# Editing a nanobody against an EVE domain-containing protein

The target, an EVE domain-containing protein: MAYWLMKSEPEAYSWEQLVKDGSTEWDGVRNNAARLHLKAMVPGDQALFYHSGDARAVVGIMEISRGPQADGADGQWVSVQVKPVAPLAKPVTLKEMKAEPRLAEMQMIRQSRLSVSPVTDAEWAVLTGLAKG

The starting nanobody, numbered sequentially rather than by an antibody scheme: QVQLQESGGGLVQPGGSLRLSCAASGFTLSNFITYWVRQAPEKGLEWVSTIRYDSSNKYYKDSVKGRFTVSRDNAKNTLYLQMNSLKPEDAAQYYCAALDIYSDPPTEYRGQGTQVTVSS

Folding the sequences together gives this model.
Amino acid sequence: MAYWLMKSEPEAYSWEQLVKDGSTEWDGVRNNAARLHLKAMVPGDQALFYHSGDARAVVGIMEISRGPQADGADGQWVSVQVKPVAPLAKPVTLKEMKAEPRLAEMQMIRQSRLSVSPVTDAEWAVLTGLAKG
Amino acid sequence: QVQLQESGGGLVQPGGSLRLSCAASGFTLSNFITYWVRQAPEKGLEWVSTIRYDSSNKYYKDSVKGRFTVSRDNAKNTLYLQMNSLKPEDAAQYYCAALDIYSDPPTEYRGQGTQVTVSS
């Protein structure tokens, strides 16, 4: 099992909308590094749902329900399917994440423009621990 | 020179078996996330199976689970896909690929593919 962080602007597609829908195609990713991260995903992997924009917080845990497939006609881009697992008990803000030394090397923090990034087992444990308060 | 070369495709009857091979040269396959994808005519690329760094981390698309087995022989630097109980829906060009998502920039290699045809 691997862990990920995936960003969405809540005005475009929120955690609450994902819960209402039951699942969604995580499509429209057009960054090359993020594309390769999507290609590495398998069903059963888990991902943090991060609200970007003004919210700037991790708010939920989702699961990859289907592995990568073509997104668009040209064959370069891929998407995966996700479903919600659980909201975090407490959202974890970007400010809290940046204040945590054990997350200093987290790829999302080091590469803030990257919308799909890996999360190590250690980083996942720290972040989900912060979500409990 | 870096290369992935698939082989083992062919024509098989429904219910039959094939074993695909993917030989890597120019890099060490066990240092990469390795996977099989397939593409049927006029369809998009579809993930089939992944094996991660150690052999115990094997993953399958639901429709092939129990019929396909992915494996890797590190001594031969080769990835395999054993396909049993083949169905017409499995007919496609099969590609192997290798990813290192922790390199900067990330690295992906993909082979040219091998054709699997399932017909009576």

Every structure and binding outcome here is a computed prediction, not a measurement.

## 1. L99V + P106I

Q: In the binder's CDR3, L99 rests against target L36, K39 and A40, and P106 against target A33 and L36. Would you expect L99V + P106I to push affinity up or down?

A: Sharply down, in the prediction. No reliable binding pose emerges, so the starting design remains the parent sequence. The β-branched replacements may fit poorly against this target helix.

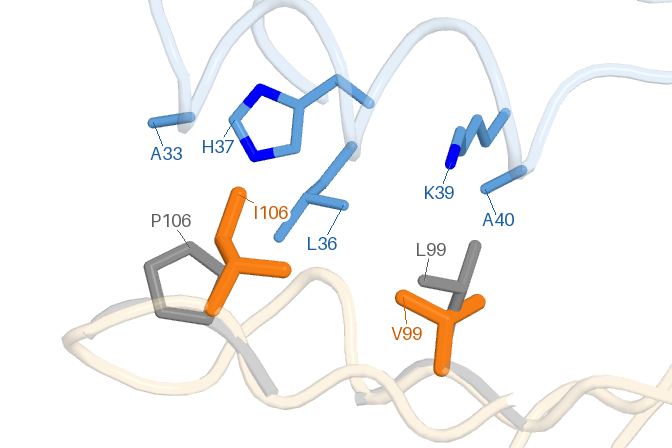
L99V + P106I overlaid on the parent's pose near target A33, L36, K39 and A40, with old side chains gray, new ones orange and target residues blue. These views use one predicted model apiece and draw its polar contacts as dashes; the text follows the consensus of the predictions, so the two can differ.

## 2. Y35N + R52P

Q: Binder Y35, in CDR1, grazes target K39. Binder R52, in CDR2, hydrogen-bonds to the target's A40 backbone, touches V42 and forms a salt bridge with D45. Does Y35N + R52P enhance binding?

A: No, predicted binding falls greatly, and the candidate cannot be placed with confidence. Proline offers neither arginine's charge nor its hydrogen-bond donors, a likely part of the loss.

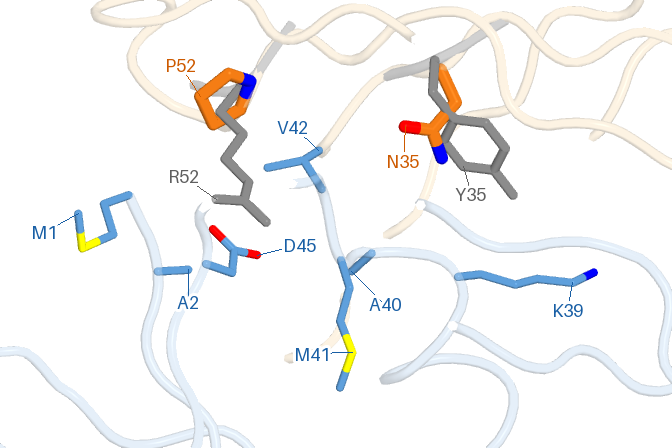
Y35N + R52P overlaid on the parent's pose near target K39, A40, V42 and D45.

## 3. S55D + D104E

Q: Neither S55 in CDR2 nor D104 in CDR3 touches the target consistently. Is S55D + D104E affinity-enhancing, affinity-reducing or affinity-neutral?

A: Affinity-enhancing, as modelled, and both edits enter the parent sequence. Binder E104 forms a salt bridge with target R110 and a hydrogen bond with Q111, while binder D55 finds no partner. Glutamate's extra methylene probably supplies the reach, and the gain comes despite binder E108 losing its salt bridge to target R35.

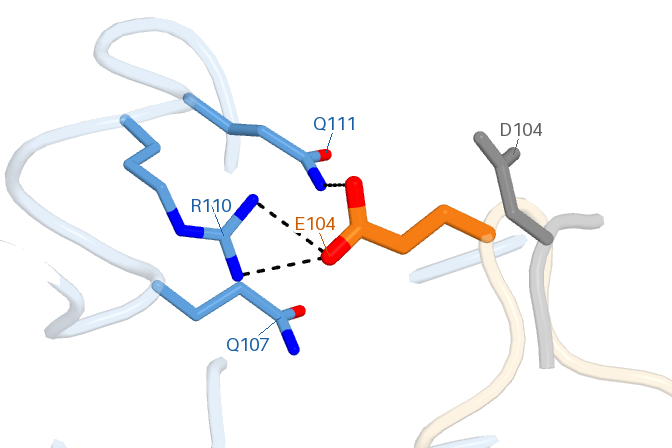
D104E with target Q107, R110 and Q111.

## 4. N57D + Y102S

Q: Binder N57, in CDR2, has no lasting target contact, and Y102, in CDR3, only brushes target P118. Does N57D + Y102S help or hurt?

A: It helps predicted binding, and both edits are kept. Neither new residue engages the target, but binder I101 gains contact with target A40. A smaller neighbour may let I101 settle, though either edit could be responsible.

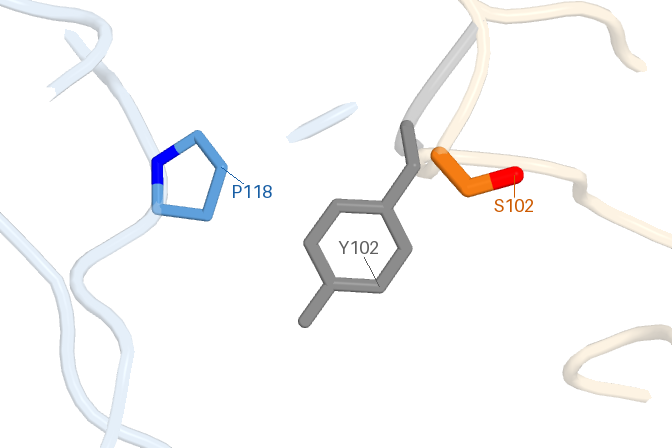
Y102S with target P118.

## 5. R52V + E104L

Q: Binder R52 engages target A40, V42 and D45, while binder E104 meets target Q107, R110 and Q111. Which way do you think R52V + E104L moves affinity?

A: Far down, by prediction, with no dependable pose. Hydrophobic side chains cannot form either salt bridge, which plausibly removes two anchors at once.

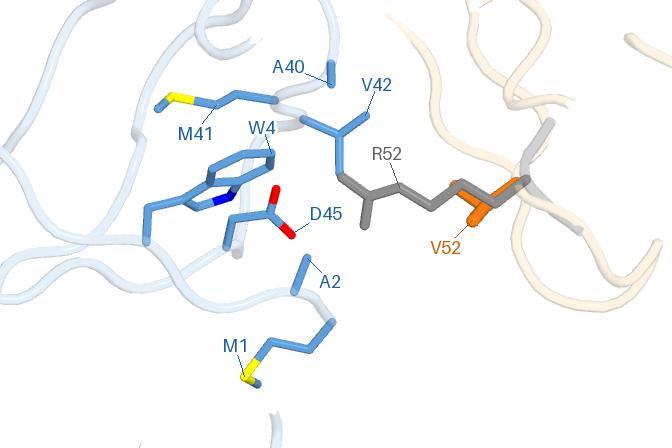
R52V overlaid on the parent's pose near target A40, V42 and D45.

## 6. Y59H + L99Y

Q: Binder Y59, in CDR2, touches target V42 and hydrogen-bonds to the M1 backbone. Binder L99 lies against target L36, K39 and A40. Does Y59H + L99Y enhance binding?

A: No, modelled binding is much weaker and the pose uncertain. Tyrosine may be too bulky against the helix, and the shorter histidine may not reach target M1.

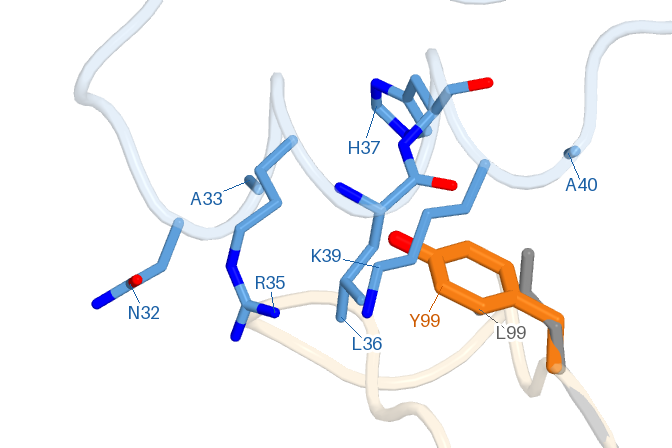
L99Y overlaid on the parent's pose near target L36, K39 and A40.

## 7. Y35D + Y59V

Q: Binder Y35 skims target K39, and binder Y59 contacts target M1 and V42. How would you categorise Y35D + Y59V: enhancing, reducing or neutral?

A: Strongly affinity-reducing, in the prediction. Binder V59 still touches target V42 but lacks the hydrogen bond to M1, and binder D35 forms no salt bridge with target K39. Losing two aromatic rings and that hydrogen bond seems to outweigh a new contact between binder P106 and target H37.

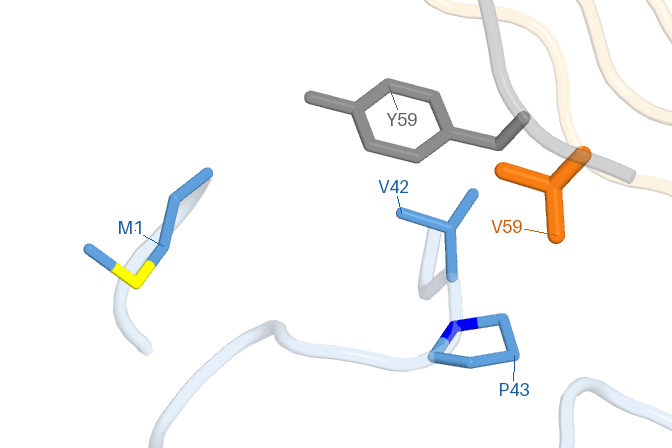
Y59V with target M1, V42 and P43.

## 8. T34N + D54S

Q: Binder T34 in CDR1 and D54 in CDR2 both lack a regular partner on the target. Does T34N + D54S help or hurt?

A: It helps, as computed, and this candidate becomes the parent sequence. Neither new residue makes a lasting contact. Binder Y35 now sits more firmly against target K39, while binder I101 loses target W4. These shifts do not clearly explain the gain.

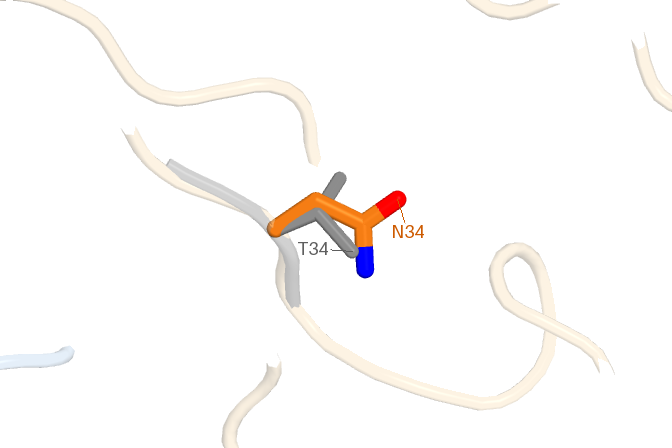
T34N, with no target residue close enough to be drawn.

## 9. K58I + S102Y

Q: Neither K58 in CDR2 nor S102 in CDR3 holds a contact with the target. In your view, does K58I + S102Y push affinity up or down?

A: Predicted affinity goes down, so the parent sequence stands. Binder Y102 meets target P118, but binder W47, I101 and E104 lose contact with target G67, A40 and Q107 respectively. As in candidate 4, tyrosine here may hinder I101, although K58I could also contribute.

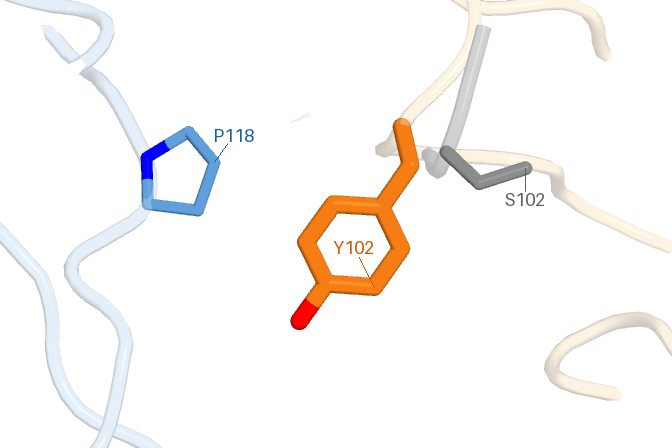
S102Y with target P118.

## 10. R52L + P106S

Q: Binder R52 holds target A40, V42 and D45, and binder P106 nestles against target A33, L36 and H37. Does R52L + P106S enhance binding?

A: No, it greatly reduces expected binding, leaving no convincing pose. Leucine cannot pair with target D45, and serine probably gives up both proline's nonpolar contact and its restraint on the loop.

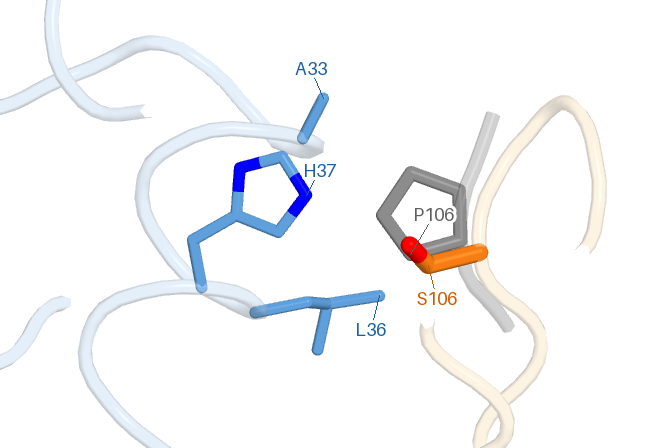
P106S overlaid on the parent's pose near target A33, L36 and H37.

## 11. I33V + E104T

Q: Binder I33, in CDR1, lightly touches target A40, while binder E104 reaches target Q107, R110 and Q111. Is I33V + E104T enhancing, reducing or neutral for affinity?

A: Reducing, by a wide predicted margin. Binder V33 has no persistent contact, and T104 merely leans on target Q111. The missing salt bridge and hydrogen bond are the likely cost, since threonine is short and uncharged.

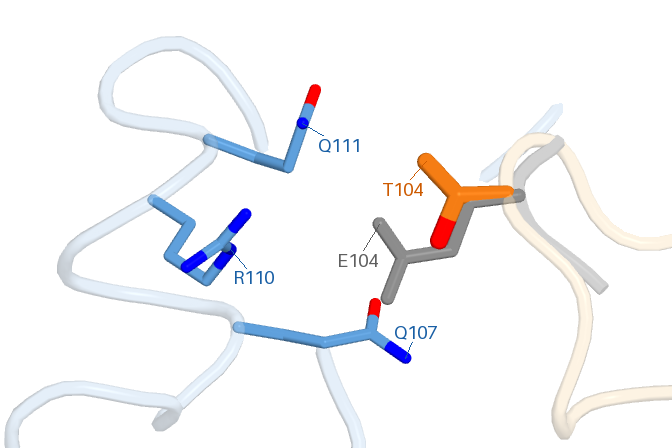
E104T with target Q107, R110 and Q111.

## 12. Y35W + I101F

Q: Binder Y35 rests on target K39, and binder I101, in CDR3, on target H37 and A40. Does Y35W + I101F help or hurt?

A: It hurts modelled binding. Binder W35 adds target P68, F101 adds target L36, and E108 regains its salt bridge with target R35. However, binder L99 loses target L36 and binder E104 loses target Q107, so the larger rings may displace well-seated neighbours.

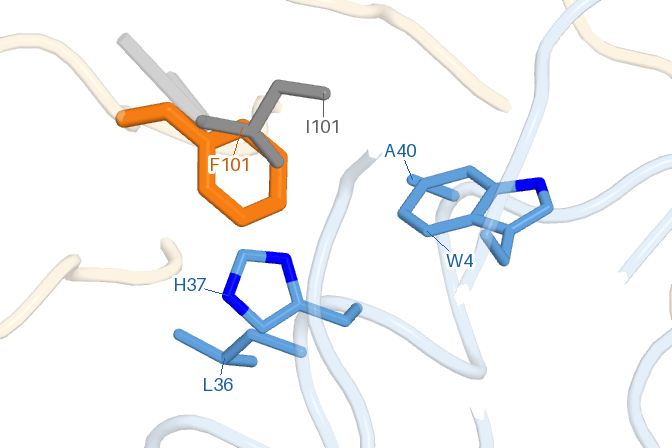
I101F with target W4, L36, H37 and A40.

## 13. F32Y + R52W

Q: Binder F32, in CDR1, makes no sustained contact, whereas R52 meets target A40, V42 and D45. Would you say F32Y + R52W raises or lowers affinity?

A: It lowers predicted affinity steeply, and the binder's placement becomes unreliable. Tryptophan offers a broad surface, but that apparently cannot replace a positive charge beside target D45.

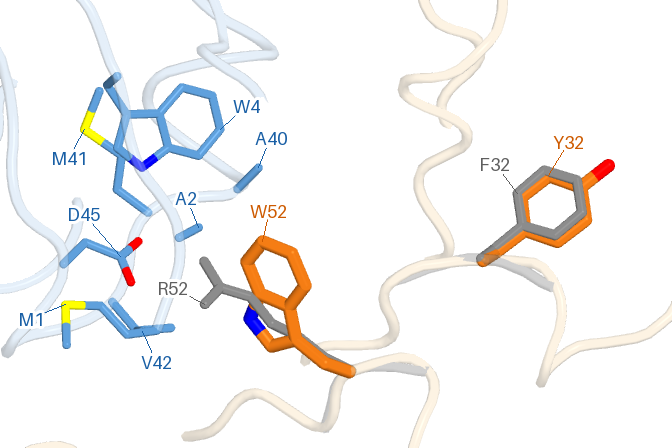
F32Y + R52W overlaid on the parent's pose near target A40, V42 and D45.

## 14. P106Y + E108Q

Q: In CDR3, P106 contacts target A33, L36 and H37, while E108 touches target L36 and forms a salt bridge with K39. Does P106Y + E108Q enhance binding?

A: No, computed binding is far weaker, with no trustworthy pose. Glutamine lacks the charge for that salt bridge, and tyrosine may crowd the helix or reshape the loop.

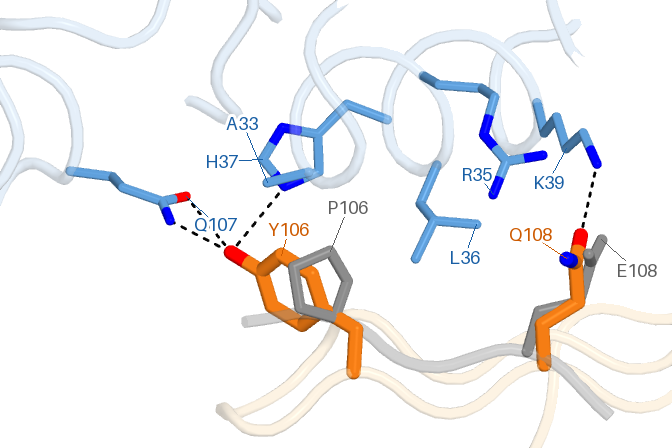
P106Y + E108Q with target A33, L36, H37 and K39.

## 15. R52G + Y59I

Q: Binder R52 and Y59 both touch target V42, and R52 also bonds with target A40 and D45. Would you class R52G + Y59I as enhancing, reducing or neutral?

A: Heavily affinity-reducing, as predicted, and the pose is unresolved. Glycine removes the arginine side chain entirely, and isoleucine may be a poor substitute for a flat ring over target V42.

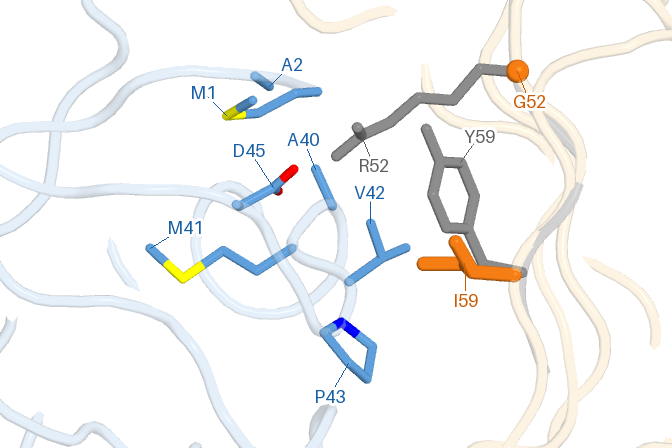
R52G + Y59I overlaid on the parent's pose near target A40, V42 and D45.

## 16. L99W + E108Y

Q: Binder L99 covers target L36, K39 and A40, and binder E108 touches the same L36 and pairs with K39. Does L99W + E108Y help or hurt?

A: It hurts predicted binding badly, and no clear pose is found. Two large rings probably overfill the space along the helix, and tyrosine cannot keep the salt bridge.

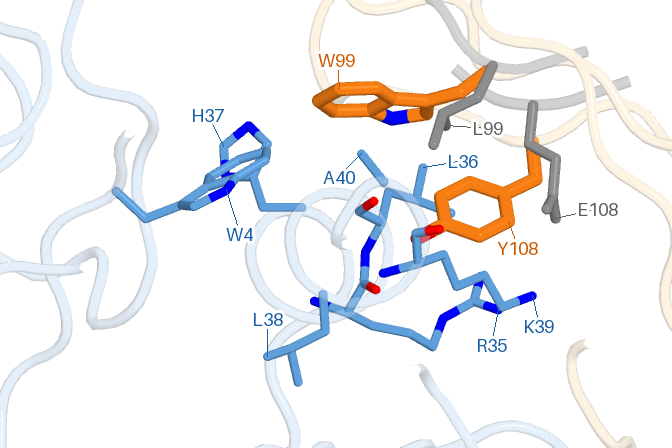
L99W + E108Y overlaid on the parent's pose near target L36, K39 and A40.

## What this target wants from a binder

The best design is candidate 8, which carries T34N + D54S + S55D + N57D + Y102S + D104E. It is predicted to bind far better than the start, with a confidently modelled interface.

Its sequence: QVQLQESGGGLVQPGGSLRLSCAASGFTLSNFINYWVRQAPEKGLEWVSTIRYSDSDKYYKDSVKGRFTVSRDNAKNTLYLQMNSLKPEDAAQYYCAALDISSEPPTEYRGQGTQVTVSS

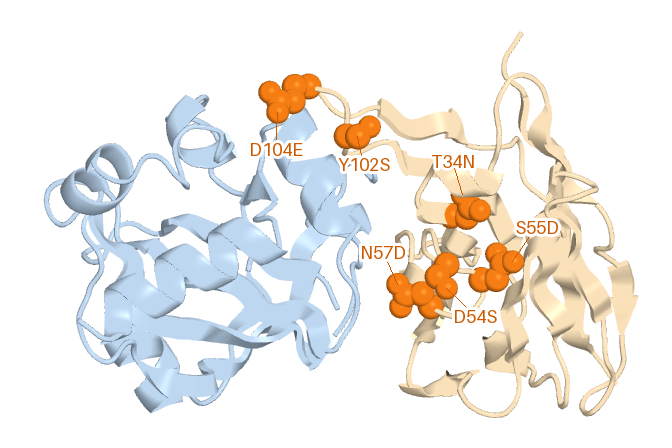
The final complex, with the target pale blue, the binder pale orange and side chains that differ from the start as orange spheres.

The predictions favor moderately sized nonpolar side chains against the target's helical stretch from A33 to A40, supplied by binder L99, I101 and P106. Around these they favor long, complementary charged residues: binder R52 for target D45, binder E104 for target R110, and binder E108 for target K39.

Tyrosines appear to suit binder positions 35 and 59, against target K39 and V42. The binder's framework residues L45 and W47, never edited, add backbone hydrogen bonds to target A70 and P68.

Because the edits come in pairs, each single-position preference is an inference. The predictions argue against replacing binder R52 or P106, removing the charge at 104 or 108, shrinking L99, or putting aromatic rings at 99, 101 and perhaps 102. They favor keeping the established contacts and editing positions that touch the target little or not at all, although even there a gain is not assured.